Student: The target is acylphosphatase from Oceanobacillus iheyensis: MRHIKVNVKGQVQGVGFRYFTQQAATENAIVGWVRNEDDGSVLIEAQGEDKNVDAFLNEVEKGPTKFARVQDMEVKELAEDTELTKFEVKY

The starting minibinder is: SREFERAKNKYLRLGVEAVAYAEKLHADDPQIAATAKNLRETLEELAANPDLLDPKVNAARAREKLKDLRALTGQLIMDIKAREAQ

Predicted complex (target, then binder):
């Protein structure tokens, strides 16, 4: 079980990235959320089984569309488990 | 397949409707405007090149184009609903 916070930088807003992230999270049994940040980055909180988190991060790095370009992903491991039961898009 | 064709037809229709709605009512939201611009560009490309969504011509490319269309359309609709709920 891994619980992470991810800051994704690049061309990641206005490109379907949050919708795709939610789809990828559901497919990999990931709970958490995704949000656009004011600086143009996307912030993700995610929790799931270790191999599922790895698969999820690989999908996120690839990006959803030809308009999306992930240039950097900063991953931070979190110690506490989340109470979340789904993966949602936050505003 | 029948599933691919249904998804293609659904998202082409929803994409066109969502773009028009966003441009008319949400052009002042920079995030919505950016997504709508990319979706319109995608829809124009697909209209000019129908083979891009033909799996008999190129299955992998058709799946990638449908993925683009679904992601942009889904994002745009979600952002519109969220803004209107505020």
């Amino acid at each position: 079980m891994r619980h992470i916070k991810v800051n994704v930088k690049g061309q990641v807003q206005g490109v379907g990235f949050r919708y795709f992230t939610q789809q990828a999270a559901t497919e990999n049994a990931i709970v958490g959320w995704v949000r656009n940040e004011d600086d143009g980055s996307v912030l993700i909180e995610a929790q799931g089984e270790d191999k599922n988190v790895d698969a999820f991060l690989n999908e996120v790095e690839k990006g959803p569309t030809k308009f999306a370009r992930v240039q950097d992903m900063e991953v931070k491991e979190l110690a506490e488990d989340t109470e979340l039961t789904k993966f949602e898009v936050k505003y | 397949s029948r599933e691919f064709e249904r998804a293609k037809n659904k998202y082409l229709r929803l994409g066109v409707e969502a773009v028009a709605y966003a441009e008319k009512l949400h052009a002042d939201d920079p995030q919505i405007a950016a997504t709508a611009k990319n979706l319109r560009e995608t829809l124009e490309e697909l209209a000019a090149n129908p083979d891009l969504l033909d799996p008999k011509v190129n299955a992998a490319r058709a799946r990638e184009k449908l993925k683009d269309l679904r992601a942009l359309t889904g994002q745009l609709i979600m952002d519109i609903k969220a803004r209107e709920a505020q």

Tutor: Every structure and binding outcome here comes from prediction, and nothing has been measured.

Student: Is it correct to say that the binder mutant Asp68Arg with Asp79Pro outperforms the starting design, our first reference?

Tutor: No, it is predicted to underperform badly. Both positions are in the binder's third helix, where Asp68 rests against target Thr65, while Asp79 forms a salt bridge with target Arg18 and a hydrogen bond with target Tyr91. The mutant cannot be placed reliably. Proline removes the charge and may distort the helix, though arginine could share the blame.

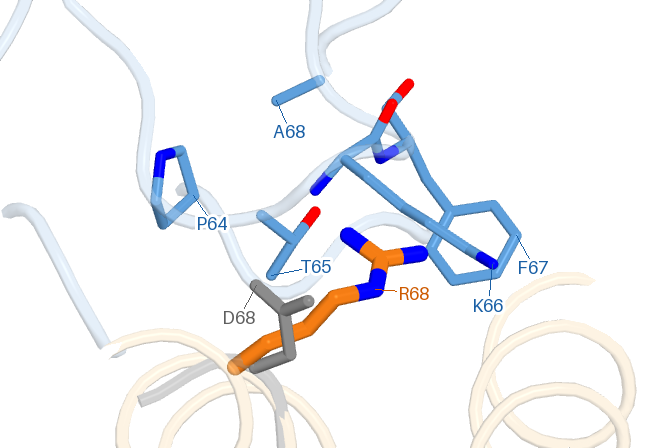
Asp68Arg is overlaid on the reference pose, with the old side chain gray, the new one orange, and target residues including Thr65 and Lys66 blue. In every panel, a dashed line is a polar contact in that particular model; some don't hold up in repeat predictions, and the text doesn't count them.

Student: Does Leu72Met with Gln75Met retain less predicted affinity than the reference?

Tutor: Yes, far less. On helix 3, Leu72 sits against target Val15 and Phe67. Binder Gln75 lies against target Gly16, Arg18 and Tyr19, hydrogen bonding to the backbone of the last two. Methionine cannot replace those polar bonds, which may be why no convincing complex emerges.

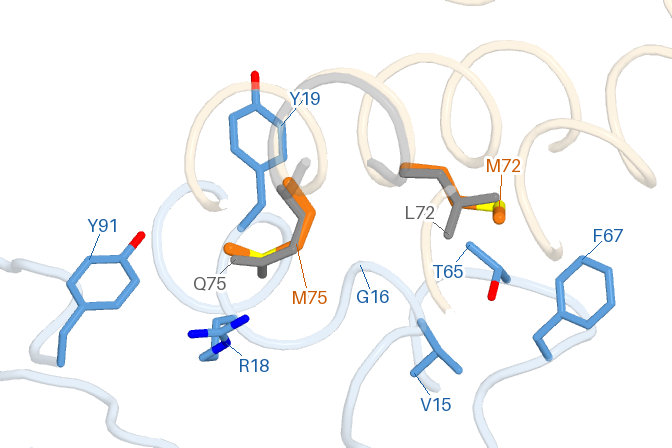
Leu72Met and Gln75Met are shown with target Val15, Arg18, Tyr19 and Phe67.

Student: So if I introduce Leu72Gly and Gln75Ile instead, does binding go down?

Tutor: Yes, predicted binding drops sharply, and the binder's placement becomes uncertain. Glycine has no side chain to offer target Val15 and Phe67, and isoleucine's cannot hydrogen bond to the target backbone. Either loss could be responsible.

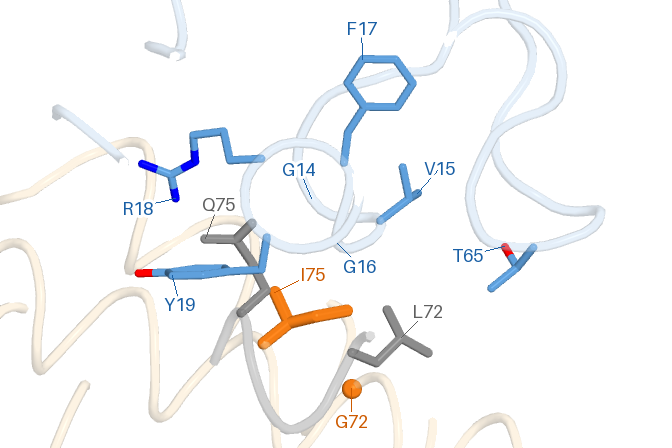
Leu72Gly and Gln75Ile appear beside target Gly14 through Tyr19.

Student: Say what Tyr11Leu with Leu72Gly does to the interaction.

Tutor: It greatly loosens the modelled interaction, leaving no dependable pose. Binder Tyr11, in helix 1, only grazes target Tyr19. I would suspect the glycine, which removes Leu72's hydrophobic contacts and tends to destabilize helices, but it is never tried alone.

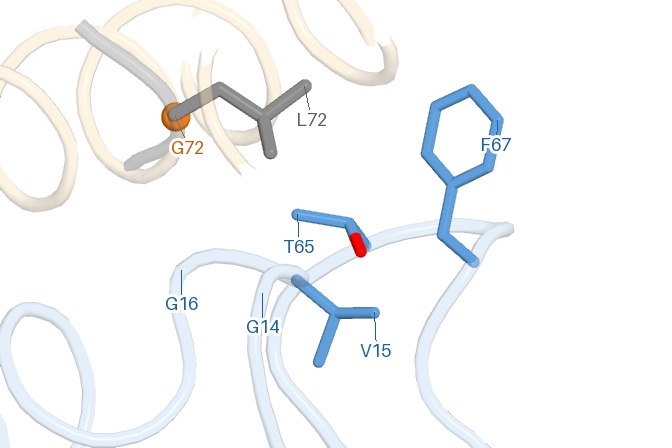
Leu72Gly is overlaid on the reference pose near target Val15 and Phe67.

Student: My claim is that Gly74Ser with Asp79Tyr binds about as well as the reference. True or false?

Tutor: False; it is predicted to bind far worse, with no clear docking position. Binder Gly74 just brushes target Tyr19, and serine adds a little bulk there. Tyrosine cannot reproduce Asp79's salt bridge to target Arg18. Both mutants that remove this acid fare poorly, suggesting it matters, although each carries a second substitution.

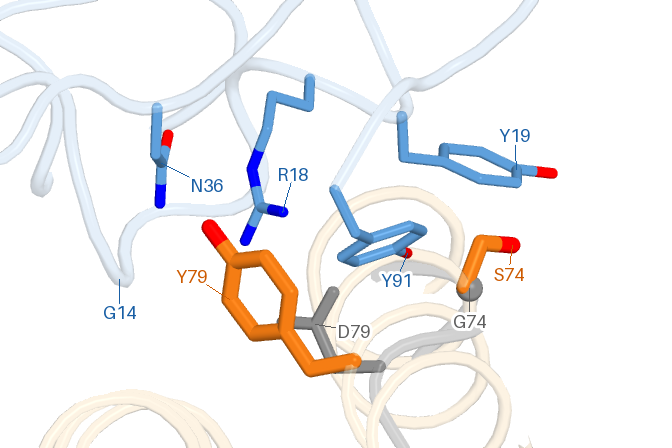
Gly74Ser and Asp79Tyr are overlaid on the reference pose near target Arg18, Tyr19 and Tyr91.

Student: Does Asp68Tyr with Gln75Asp reduce the binder's affinity?

Tutor: Yes, computed affinity falls steeply, and there is no trustworthy complex to inspect. Tyrosine puts a large ring where a small acid meets target Thr65. Aspartate is one carbon shorter than glutamine, so it may fall short of the backbone of target Arg18 and Tyr19.

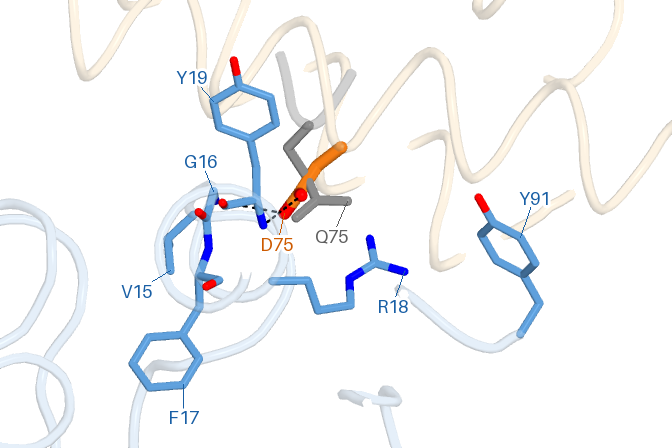
Gln75Asp is shown with target Val15 through Tyr19.

Student: Would I be correct that Glu45Gly with Lys65Leu outperforms the reference?

Tutor: No, it underperforms by a wide margin in the prediction and has no reliable pose. Target Lys66 forms a salt bridge with Glu45 on binder helix 2 and lies near Lys65 on binder helix 3. Leucine removes a like charge, but any relief seems outweighed, perhaps by the lost bridge or glycine's flexibility.

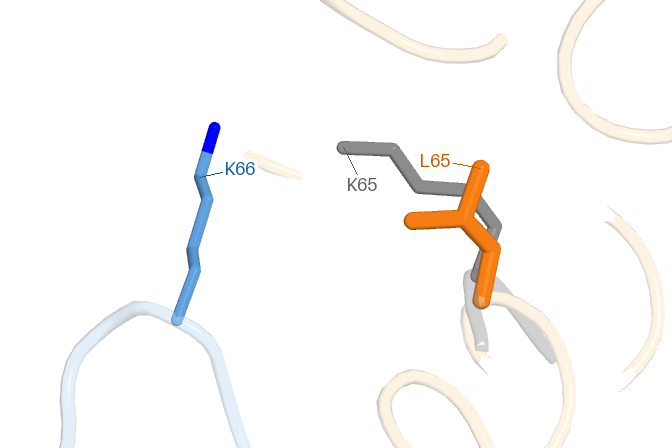
Lys65Leu is overlaid on the reference pose beside target Lys66.

Student: Does Thr35Trp with Lys65Arg retain less affinity?

Tutor: Yes, it is expected to retain much less. Binder Thr35, in helix 2, fits against target Gly14, where tryptophan may be too large. Arginine keeps the positive charge near target Lys66. Without a credible pose, crowding remains a guess.

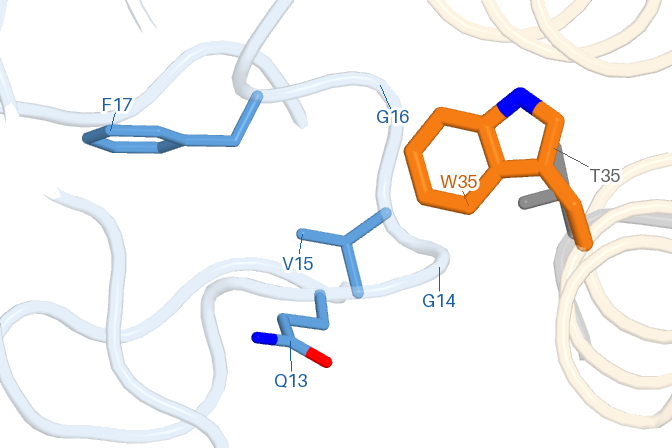
Thr35Trp is overlaid on the reference pose near target Gln13, Gly14 and Val15.

Student: If I introduce Gln75Glu and Ala82Met, does binding go down?

Tutor: No, predicted binding goes up, and this mutant becomes the reference. Where glutamine bonds to two backbone positions, Glu75 hydrogen bonds to the backbone of target Gly16, Phe17, Arg18 and Tyr19, and adds a salt bridge with Arg18. Here a target loop runs into the start of a helix, where exposed backbone NH groups typically suit a negative charge. Binder Met82 leans on target Tyr91, as alanine does. The contacts point to glutamate as the likelier contributor, but the two substitutions come together.

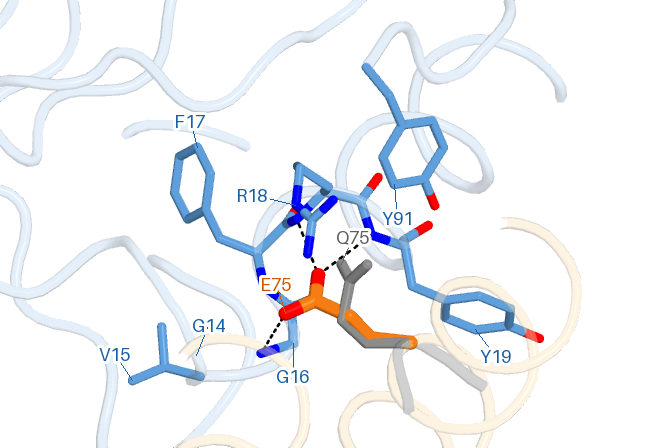
Gln75Glu is shown with target Gly16, Phe17, Arg18 and Tyr19.

Student: Tell me what Glu45Tyr with Leu72Tyr does to the interaction.

Tutor: It loosens the predicted interaction severely, and the binder finds no well-defined position. Losing Glu45 removes the acid that pairs with target Lys66. At binder position 72, tyrosine may be too bulky or polar for leucine's place beside target Val15 and Phe67.

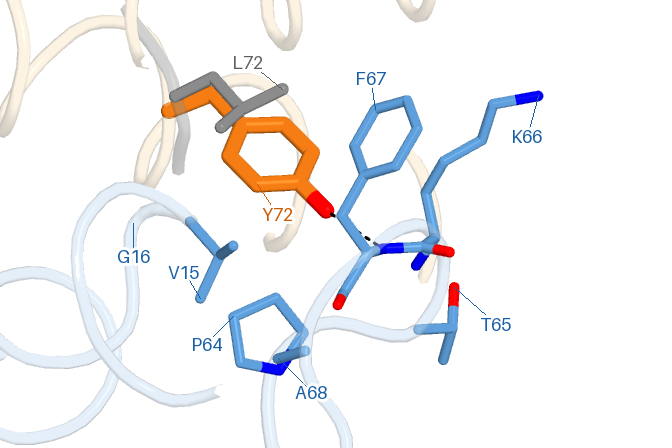
Leu72Tyr appears among target Val15, Thr65 and Phe67.

Student: True or false: Glu41Ala with Asp68Glu binds about as well as the reference?

Tutor: False; it is predicted to bind better, and both substitutions carry forward. Binder position 41, in helix 2, only skims target Phe67 before and after. Glu68 keeps contact with target Thr65 but lacks the hydrogen bond that Asp68 makes, in the outgoing reference, to the backbone of target Lys66. Binder Leu72 gains contact with target Thr65. The fit may shift subtly, but these contacts do not clearly explain the gain.

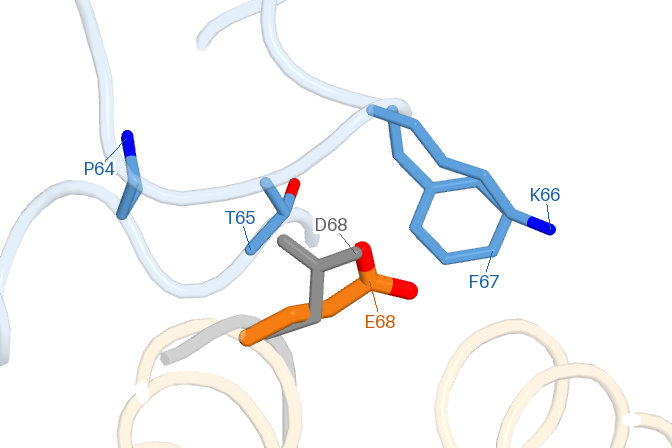
Asp68Glu is shown beside target Pro64 through Phe67.

Student: Does Ala47Glu with Ala60Pro reduce affinity?

Tutor: No, computed affinity seems steady, and the reference stays. Neither binder position, 47 in helix 2 or 60 in helix 3, contacts the target consistently before or after, which may be why even proline is tolerated.

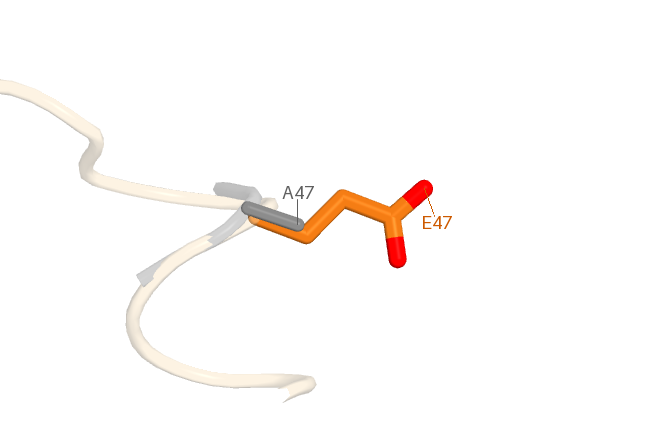
Ala47Glu is shown with no target residue close enough to draw.

Student: Is it correct that Gln31Glu with Ala34Leu outperforms the reference?

Tutor: No, predicted performance is on par, so neither is kept. On binder helix 2, Gln31 hydrogen bonds to target Asn36, whereas Glu31 only brushes target Arg18 and Asn36. Leu34 makes fuller contact with target Gly14 than alanine does. The changes may cancel, or both may matter little.

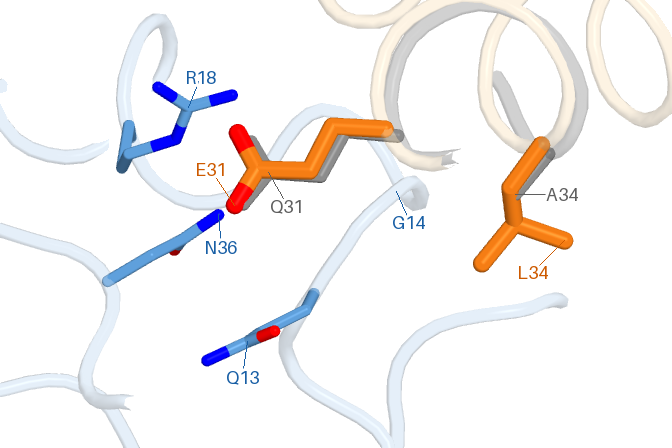
Gln31Glu and Ala34Leu appear with target Gln13, Gly14, Arg18 and Asn36.

Student: Does Tyr21Arg with Arg70Ile retain less affinity?

Tutor: No, it is predicted to hold more, and it becomes the reference. Binder position 21, in helix 1, has no lasting target contact with either side chain, and position 70, in helix 3, only grazes target Tyr19 either way. Binder Leu72 loses its contact with target Thr65. The contacts leave this improvement unexplained.

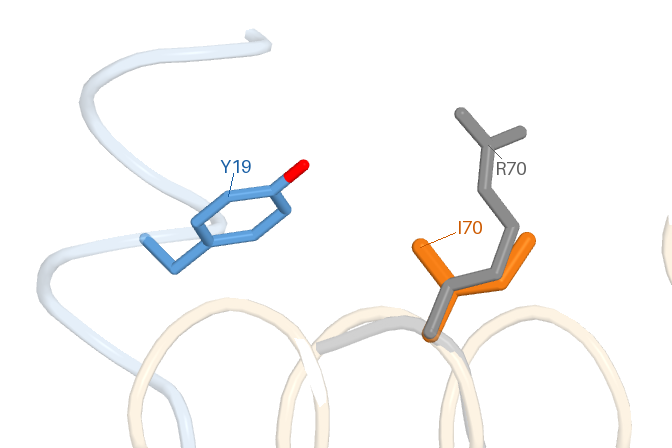
Arg70Ile is shown near target Tyr19.

Student: So if I introduce Asn38Gln and Met78Arg, does binding go down?

Tutor: Yes, it drops heavily in the prediction, with no convincing pose. On binder helix 2, Asn38 hydrogen bonds to the backbone of target Gly14 and touches target Phe67, a geometry the longer glutamine may spoil. On helix 3, Met78 nestles against target Tyr19 and Val89, a largely hydrophobic patch that probably suits arginine less well.

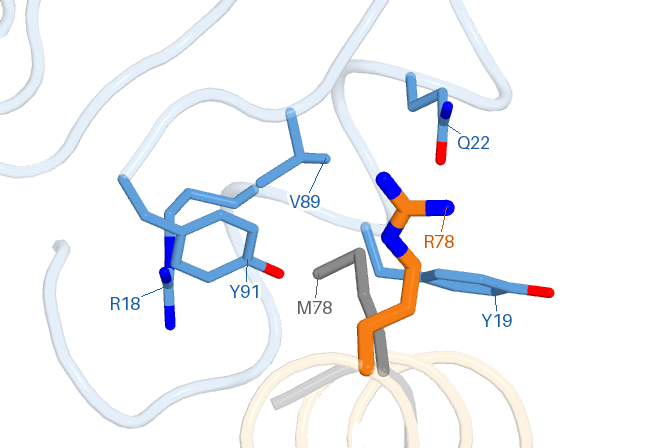
Met78Arg is shown with target Arg18, Tyr19, Val89 and Tyr91.

Student: Say what Glu68Asp with Glu75Asn does to the interaction.

Tutor: It loosens the modelled interaction drastically, leaving the placement unresolved. In the current reference, Glu68 touches target Thr65 and Lys66 and hydrogen bonds to the latter's backbone. Earlier references accommodate aspartate there, so suspicion falls on Asn75, which is shorter than glutamate and has no charge for target Arg18 or the nearby backbone.

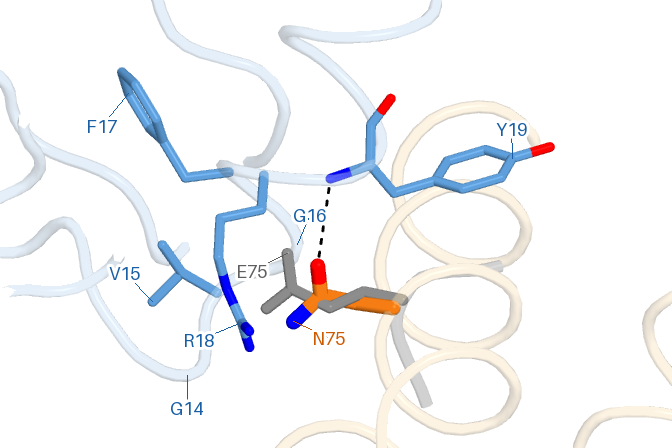
Glu75Asn appears beside target Gly14 through Tyr19.

Student: I claim that Glu68Arg with Glu75Arg and the reference bind about equally. True or false?

Tutor: False; the mutant is predicted to bind far worse and cannot be positioned with confidence. Two binder acids become long, positive side chains, one by target Lys66 and the other by target Arg18. Repulsion and crowding are both plausible.

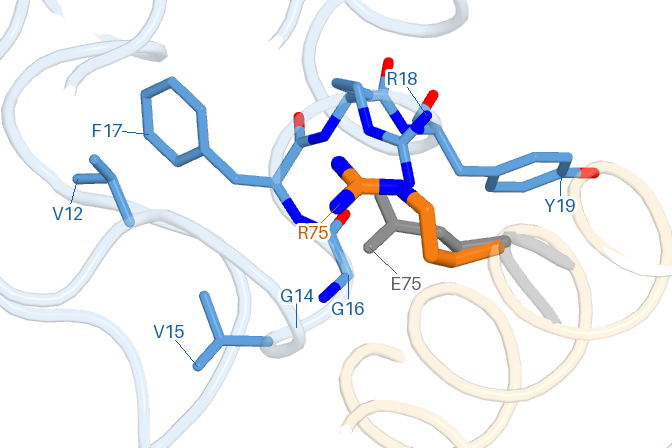
Glu75Arg is overlaid on the reference pose near target Gly16, Phe17 and Arg18.

Student: Does Ala34Thr with Glu68Ala reduce affinity?

Tutor: No, predicted affinity seems steady, and the reference is unchanged. Binder Thr34 sits more fully against target Gly14. Binder Ala68 still touches target Thr65 but gives up the contacts with target Lys66. The acid at 68 therefore looks dispensable, unless threonine compensates for it.

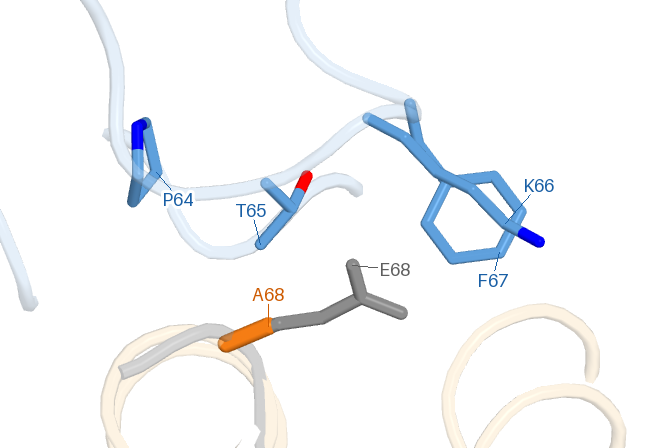
Glu68Ala is shown with target Thr65 and Lys66.

Student: Is it correct to say that Glu68Tyr with Gly74Asp outperforms the reference?

Tutor: No, it is predicted to underperform greatly, despite new contacts. Tyr68 lies against target Pro64, Thr65 and Phe67, hydrogen bonding to Thr65 in place of the Lys66 backbone, and Asp74 presses on target Tyr19. Binder Lys67 gains a salt bridge with target Glu27, binder Ala71 meets target Tyr19 and Phe20, and binder Lys65 is no longer close to target Lys66. However, binder Leu72 loses target Phe67, and binder Glu75 loses its bond to the backbone of target Arg18. The larger side chains may shift helix 3 away from contacts worth more than those gained.

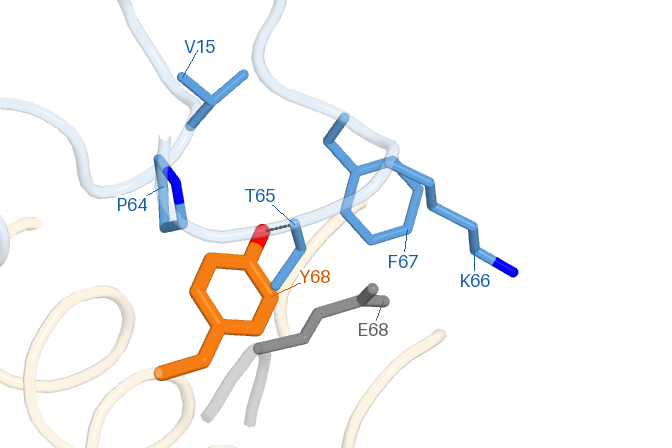
Glu68Tyr appears with target Pro64, Thr65, Lys66 and Phe67.

Student: Which design comes out best overall?

Tutor: The one carrying Tyr21Arg, Glu41Ala, Asp68Glu, Arg70Ile, Gln75Glu and Ala82Met. It is predicted to bind far better than the start, with a confidently modelled interface. Its sequence is: SREFERAKNKYLRLGVEAVARAEKLHADDPQIAATAKNLRATLEELAANPDLLDPKVNAARAREKLKELIALTGELIMDIKMREAQ

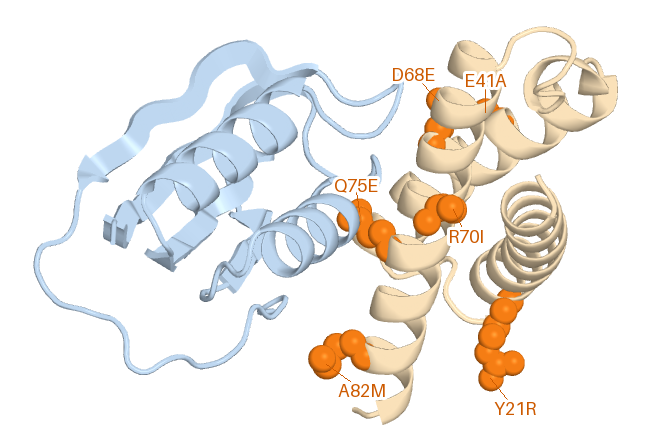
The whole final complex shows the target in pale blue and the binder in pale orange, with side chains that differ from the start as orange spheres.

Student: What does this target want from a binder?

Tutor: The predictions favor an interface carried mainly by helix 3, with glutamate at 75 reaching the backbone of target Gly16 through Tyr19 and pairing with Arg18. Around it they favor aspartate at 79 for target Arg18 and Tyr91, leucine at 72 for target Val15 and Phe67, and methionines at 78 and 82 for target Tyr19, Val89 and Tyr91. Binder position 68 accommodates glutamate, aspartate or alanine. On helix 2, the best design keeps compact Thr35 and Asn38 against target Gly14, and Glu45 opposite target Lys66.

The predictions disfavor mutants with shorter, hydrophobic or positive side chains at 75, arginine or tyrosine at 68, a replacement for Leu72, or no acid at 45 or 79. All substitutions come in pairs, so these preferences are inferences, but they suggest preserving the central acid and its hydrophobic neighbours before adding contacts around them.